The target is an Smr domain-containing protein from Russulaceae, possibly just one domain of it.

Target sequence: MHVCLAHNLQIEERTIDVHRLKTREAIRKAEIAIRDALAAGDTRLRVICGSGNHSLGKIPSLKLALVAAMEQHRIETEVDPYNPGVLNIKLPIS

Starting nanobody, numbered sequentially along the chain: QVQLVESGGGLVQVGGSLRLSCVVSGSVKGMPIMGWYRQAPGKRREMVADIFGDGNIYYAGSVKGRFTISRDNAKKTSYLQMNNVKPEDTGVYYCRLFNNKIYWGQGTQVTVSS

The two are predicted to dock like this:
């Protein structure tokens, strides 16, 4: 299932937005999206988490928490090269 | 070489209970995502339950409150406790493990008889 058909004009990758959520809620929403992506055979998931990582050392960023959670599951992530507020999650081809 | 072996499938009466097991052999690092999927004849394979490395558990709506996923890390085993089974629970149940690759078991048949 392609979950990003909301725009009617183009098909995009599975995307969730967690940038205003507390860390625990963001991780749960990401896990649900990962579960759904794995079930659908999708290989990519975009997570809009915000770019607060530029404030390292003052307030734990949501992005860092998400990366750590993904590493626990050995899930590969990459900060979007064009949008530092987006974390791209890469899932294996089944 | 990671392998998954399901067991515990069989015939169960409507309203009864059955416990499925999935034993992981081979080397698995970290805290994998473990899950159960099922496929009825003529239908797509569907998620039943997943348990994540942090302990969070997610169920399909159709089984929530009736099925329970758990795992025993020392035995490298995942369990699916199926209670109050219904005819629509009939199908082949597959264990899945994700750690950096996706691994599937061969499946175990569950048949709910009226």
């Amino acid at each position: 299932m392609h979950v990003c058909l909301a725009h009617n004009l183009q098909i995009e990758e599975r995307t969730i937005d967690v940038h205003r959520l507390k860390t625990r809620e963001a991780i749960r929403k990401a896990e649900i999206a990962i579960r759904d992506a794995l079930a659908a055979g999708d290989t990519r998931l975009r997570v809009i988490c915000g770019s607060g990582n530029h404030s390292l050392g003052k307030i734990p960023s949501l992005k860092l928490a998400l990366v750590a959670a993904m590493e626990q599951h050995r899930i590969e992530t990459e900060v979007d090269p064009y949008n530092p507020g987006v974390l791209n999650i890469k899932l294996p081809i089944s | 070489q990671v392998q998954l072996v399901e067991s515990g499938g069989g015939l169960v009466q409507v309203g009864g209970s059955l416990r499925l097991s999935c034993v992981v052999s081979g080397s698995v690092k970290g805290m994998p995502i473990m899950g159960w999927y099922r496929q009825a004849p003529g239908k797509r394979r569907e998620m039943v339950a997943d348990i994540f490395g942090d302990g969070n558990i997610y169920y399909a709506g159709s089984v929530k409150g009736r099925f329970t996923i758990s795992r025993d890390n020392a035995k490298k085993t995942s369990y699916l406790q199926m209670n109050n089974v219904k005819p629509e629970d009939t199908g082949v149940y597959y264990c899945r493990l994700f750690n950096n690759k996706i691994y599937w078991g061969q499946g175990t048949q569950v048949t709910v008889s009226s």

Every structure and binding outcome here comes from computation, not from experiment.

Q: In the binder's CDR1 loop, I33 rests against target H73. Is the target predicted to be bound less tightly after I33V?

A: Yes, far less tightly, and the variant cannot be placed on the target with confidence. Valine is only one carbon smaller, which suggests that this position needs the full reach of isoleucine. The starting design remains the parent, on which the next swap is made.

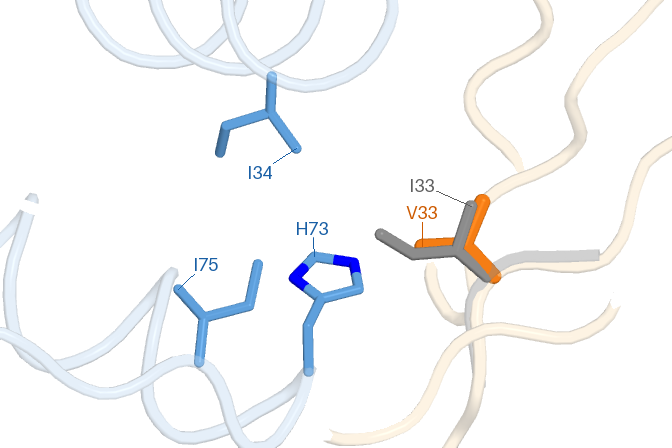
I33V is laid onto the parent's pose near target I34, H73 and I75, with the old side chain gray, the new one orange and target residues blue. Each close-up shows one of several predicted models, with close polar atoms joined by dashes; the text goes by what most predictions agree on, which may be fewer bonds.

Q: Binder N100, in CDR3, only grazes target R74 and P92. Does N100D help or hurt predicted binding?

A: It hurts badly, leaving no reliable pose. An acid near an arginine might look attractive, and the old contacts do not explain the loss. Perhaps a negative charge is costly to strip of water here. The swap is dropped.

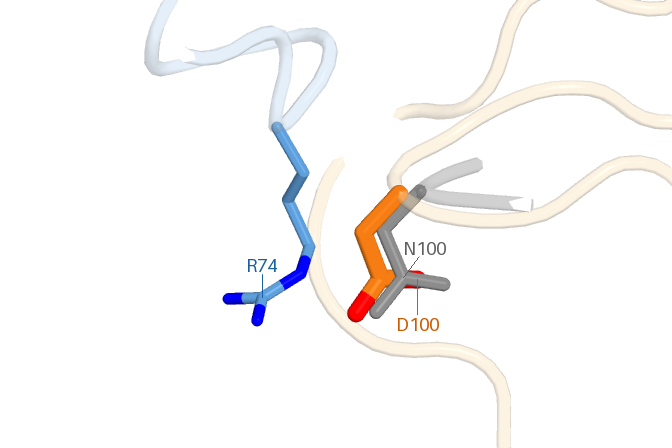
N100D is shown with target R74.

Q: Binder K29, in CDR1, makes only glancing contact with target R74. What is the expected affinity change for the K29D variant?

A: None to speak of. The aspartate does settle against R74, but replacing a like charge with an opposite one apparently achieves little by itself here. The parent is unchanged.

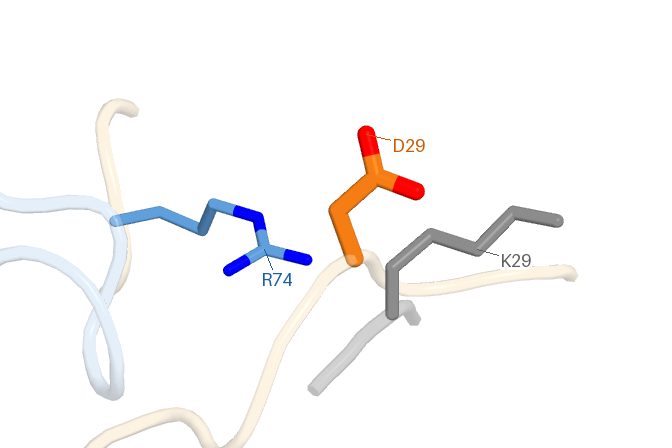
K29D is shown with target R74.

Q: The backbone of binder G53, in CDR2, hydrogen-bonds to target Q72 and H73. How would modelled binding shift if the binder took on G53R?

A: It would likely weaken sharply, and no convincing pose emerges. Glycine probably lets the loop come close enough to make those bonds, leaving no room for a long side chain. G53 stays.

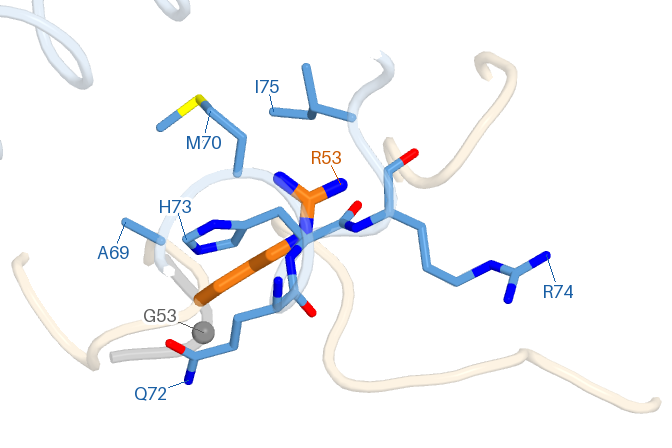
G53R is laid onto the parent's pose among target A69, M70, Q72, H73, R74 and I75.

Q: Binder R96, in CDR3, lies against target L38. What is the predicted effect of R96V?

A: Likely a loss in binding, with the pose now uncertain. A short, branched, wholly nonpolar side chain may suit this site poorly, at least in this parent, which keeps its arginine.

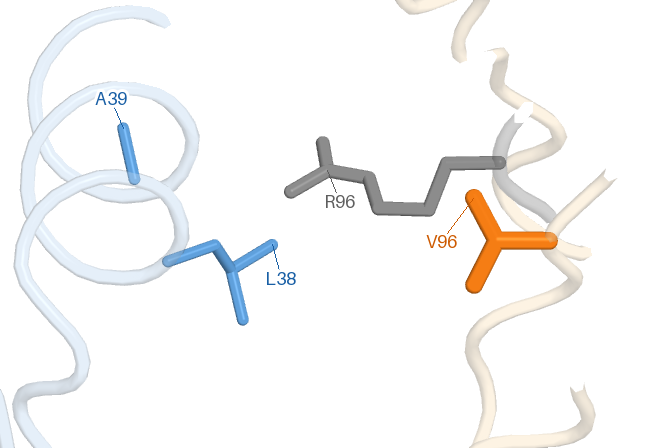
R96V is shown with target L38 and A39.

Q: Binder D54, in CDR2, sits close to another acid, target E31, while binder K29 brushes target R74. Is the target predicted to be bound less tightly after K29D+D54S?

A: No, far more tightly, and this variant becomes the parent. S54 hydrogen-bonds to target E31, D29 lies against R74 and forms a salt bridge with it, and binder F98 picks up target L91. Since K29D alone changes little, the likely driver is D54S turning a repulsion into a hydrogen bond, though the swaps may cooperate.

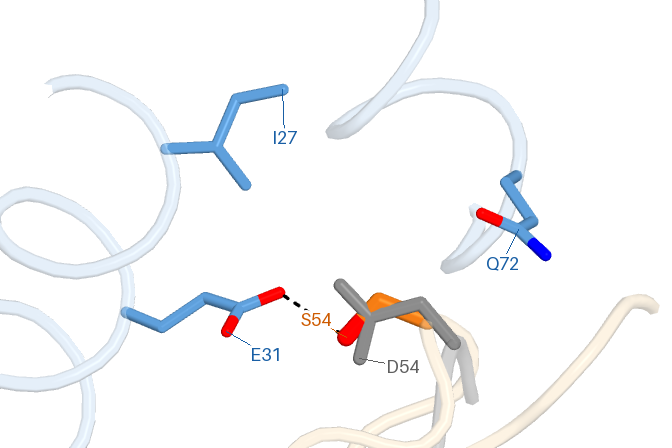
D54S is shown with target I27, E31 and Q72.

Q: In CDR3, binder F98 nestles among target L38, I75, L91 and P92, and binder R96 now only skims L38. Does R96Q+F98N help or hurt predicted binding?

A: Neither. Q96 has no lasting contact, N98 keeps only L38, and binder I33 loses target H73. With so much packing gone at no clear cost, the aromatic ring may contribute less than it appears to. The parent stands.

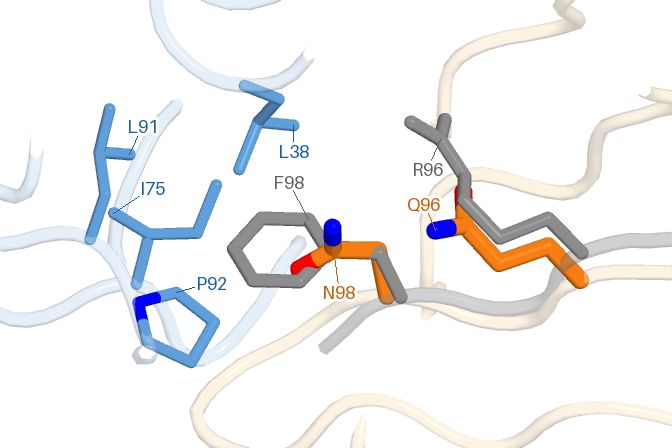
R96Q+F98N is shown with target L38, I75, L91 and P92.

Q: Binder M31, in CDR1, leans on target Q72, and their backbones share a hydrogen bond. What is the expected affinity change for the M31E variant?

A: An increase, so M31E joins the parent. The binder's new E31 keeps the same contacts with Q72, so these do not explain the gain. Glutamate may simply suit a polar neighbourhood that includes the positive target R74.

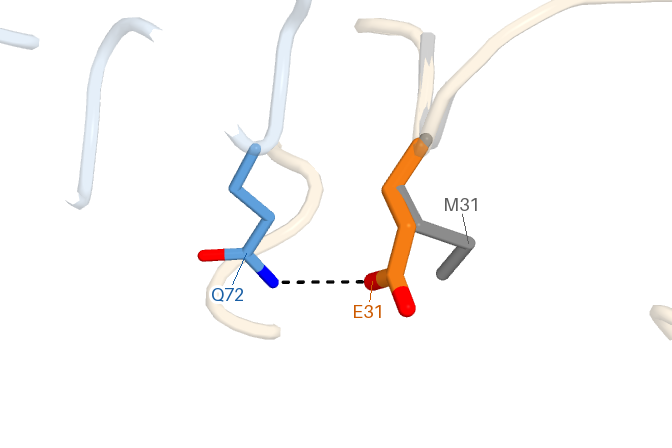
M31E is shown with target Q72.

Q: Binder Y58, in CDR2, hydrogen-bonds to target E31 and presses on both it and I32, while binder N99, in CDR3, lightly meets target H73, R74 and I75. How would modelled binding shift with Y58V+N99Y?

A: It would likely weaken greatly, and the binder has no dependable placement. Valine offers neither the ring nor the hydroxyl of tyrosine, but added bulk at 99 could also be responsible, and this variant cannot separate the two. Neither swap is kept.

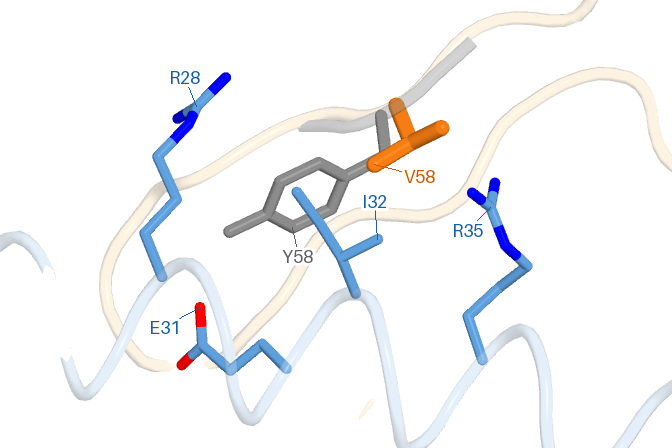
Y58V is shown with target R28, E31, I32 and R35.

Q: Binder K101, in CDR3, scarcely reaches target P92. What is the predicted effect of K101R?

A: Likely no real change. Arginine makes equally faint contact with P92, and binder F52 loses its packing against target I34. Trading one long, positive side chain for another at the fringe probably offers nothing new, and the parent keeps K101.

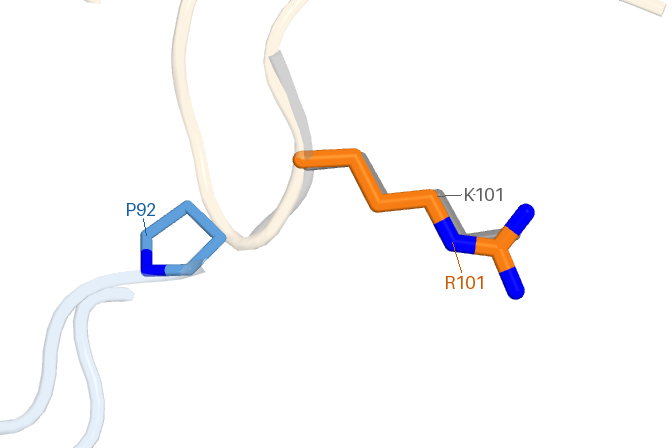
K101R is shown with target P92.

Q: Binder D29 lies against target R74 in a salt bridge. Is the target predicted to be bound less tightly after D29Y?

A: Yes, less tightly. Tyrosine only brushes R74, and binder F98 slips off target L91. The cause could be the missing charge or the added bulk, though the small effect of K29D alone cautions against blaming charge. D29 is retained.

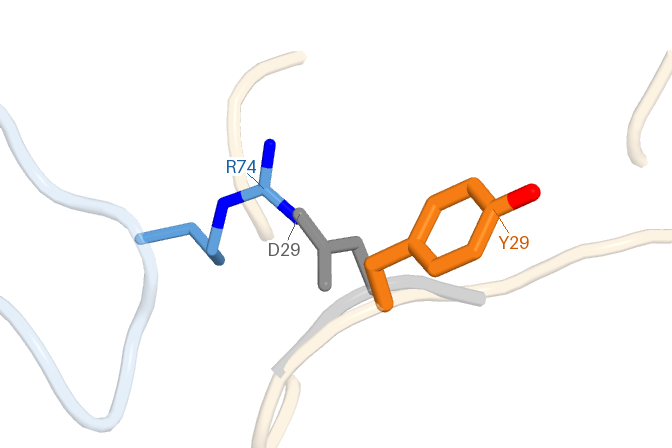
D29Y is shown with target R74.

Q: Binder E31 rests on target Q72 with a hydrogen bond between their backbones, and binder N100 grazes target H73, R74 and P92. Does E31L+N100G help or hurt predicted binding?

A: Neither, so the parent stands. L31 preserves the Q72 contacts, and G100 forms a backbone-to-backbone bond with H73, but binder G53 loses its bond to Q72 and binder F98 loses target L91. Gains and losses may cancel. The backbone bond at 31 survives with methionine, glutamate and leucine alike.

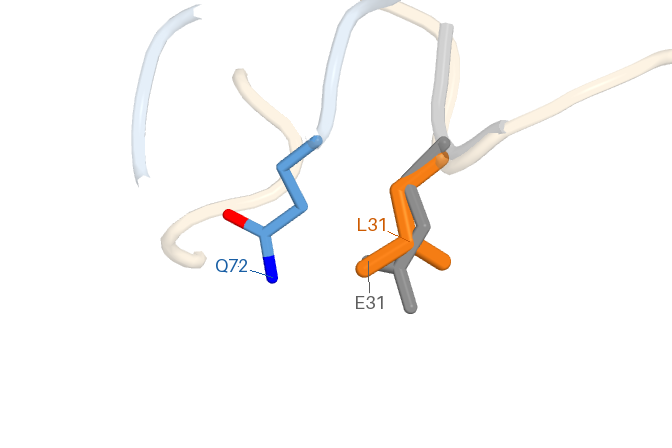
Binder swap E31L is shown with target Q72.

Q: In the present parent, binder R96 again leans on target L38. What is the expected affinity change for the R96T variant?

A: Essentially none, and the swap is not adopted. T96 makes no stable contact, and binder I33 loses target H73. Meanwhile binder Y58 meets target R35, the backbone of binder Y59 bonds to that arginine, and binder N100 pairs backbones with target R74. These gains may offset the losses. The contrast with R96V could reflect threonine's polarity or the different parent.

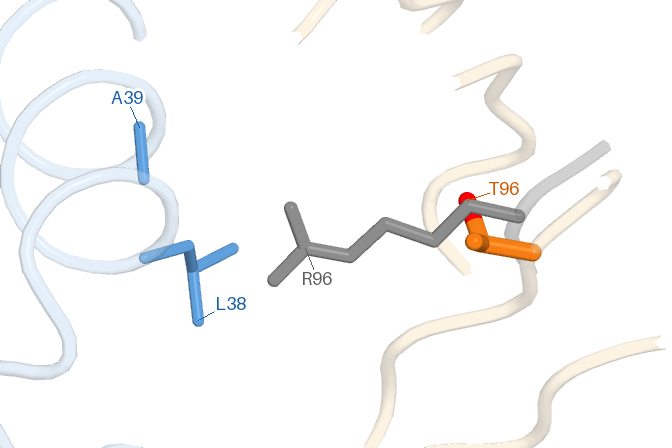
R96T is shown with target L38 and A39.

Q: Binder Y58 still lies across target E31 and I32, hydrogen-bonded to the glutamate. How would modelled binding shift if the binder took on Y58Q alone?

A: It would likely weaken a great deal, with no trustworthy pose remaining. Glutamine can donate a hydrogen bond but lacks a broad, rigid ring. Both variants that remove Y58 fare very poorly, which suggests that the site needs tyrosine's combination of packing and a well-placed donor. Y58 stays.

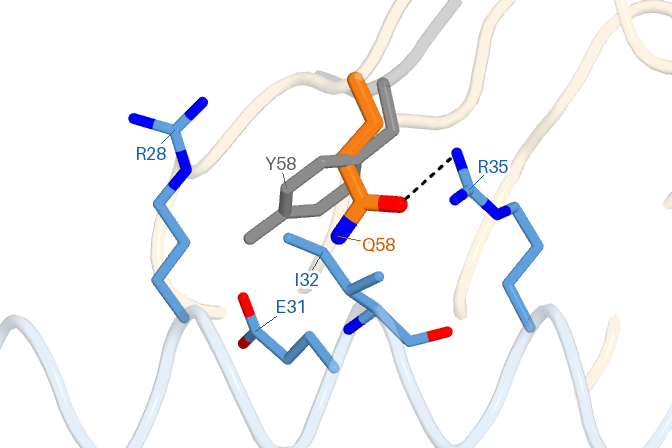
Y58Q is shown with target R28, E31, I32 and R35.

Q: Binder I102, in CDR3, sits against P92 and S94 at the end of the target chain. What is the predicted effect of I102G?

A: Likely a gain in binding, and this variant becomes the parent. G102 only skims S94, but binder Y37 regains target A39, binder R96 hydrogen-bonds to the backbone of target L38, and binder N100 pairs backbones with target R74. Removing the side chain plausibly lets CDR3 settle into a better fit.

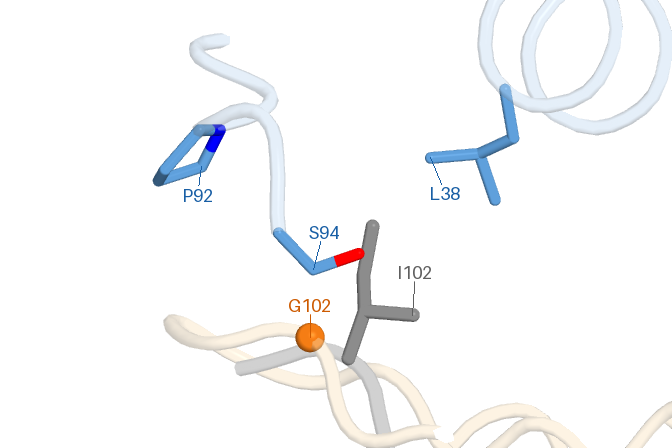
I102G is shown with target L38, P92 and S94.

Q: Binder D29 keeps its packing and salt bridge with target R74 in this parent. Is the target predicted to be bound less tightly after D29S?

A: No, about equally tightly. Serine hardly reaches R74, while binder R96 gains packing against target L38. The salt bridge therefore looks dispensable, and the loss with D29Y more likely comes from bulk, although the parents differ. D29 carries forward.

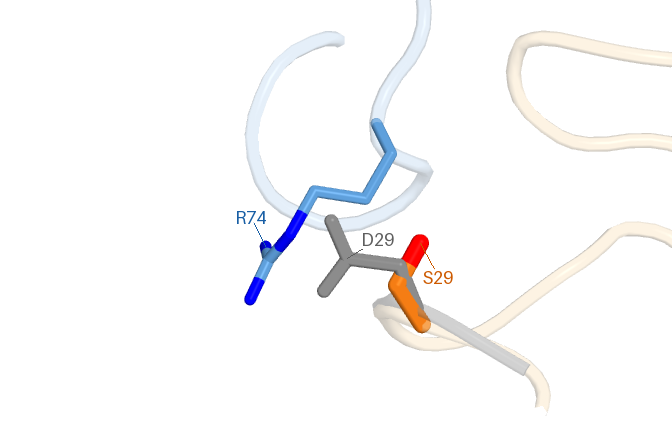
D29S is shown with target R74.

Q: Binder F98 contacts target L38, I75, L91 and P92, and binder N100 has its backbone bond with target R74. Does F98S+N100R help or hurt predicted binding?

A: It helps, and both swaps are kept. S98 only brushes target L38, H73 and P92, R100 preserves the backbone bond, and binder R96 gains packing against L38. A smaller residue at 98 may ease the loop's fit, or arginine may be drawn to the nearby target E76, though no salt bridge appears. Neither swap is tested alone, so the credit goes to the pair.

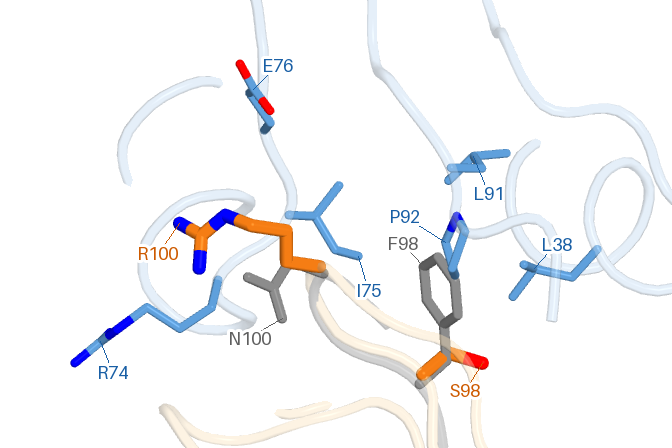
F98S+N100R is shown with target L38, R74, I75, E76, L91 and P92.

The best design overall is K29D+M31E+D54S+F98S+N100R+I102G. It has a confidently modelled interface and is predicted to bind far better than the starting nanobody.

Final sequence: QVQLVESGGGLVQVGGSLRLSCVVSGSVDGEPIMGWYRQAPGKRREMVADIFGSGNIYYAGSVKGRFTISRDNAKKTSYLQMNNVKPEDTGVYYCRLSNRKGYWGQGTQVTVSS

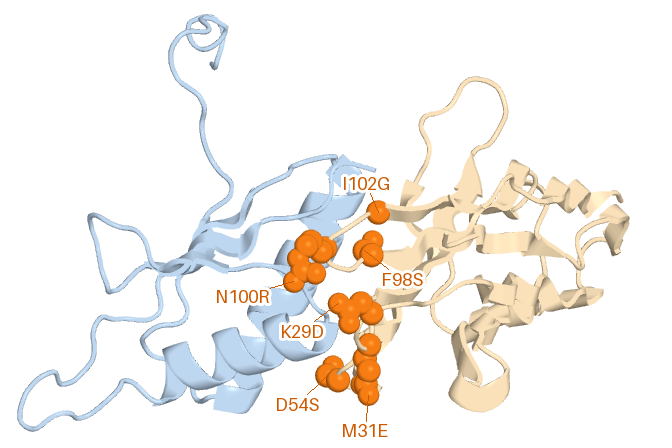
The whole final complex is shown with the target pale blue, the binder pale orange and the side chains that differ from the start as orange spheres.

The predictions favor a binder that meets target E31 with neutral hydrogen-bond donors, here S54, N56 and Y58 of CDR2, with the rings of binder F52 and Y58 lying on the same helix. They also favor a close backbone approach to target Q72, H73 and R74, made through binder positions 31, 53 and 100. Glycine is preferred at 53, glutamate improves on methionine at 31, and a full-sized isoleucine suits 33, which ends up against target I75. Framework residues Y37, M47 and W104 rest on target A39, R35 and S94 respectively, though no swap tests them.

In CDR3, the predictions favor less bulk at particular sites: glycine at 102, and serine at 98 together with arginine at 100, while R96 reaches target L38. Binder position 29 accepts aspartate or serine about equally. What they disfavor in the binder is an acid at 54 or 100, a large side chain at 53, tyrosine at 29, valine at 33 or (in the starting design) at 96, and the loss of tyrosine at 58.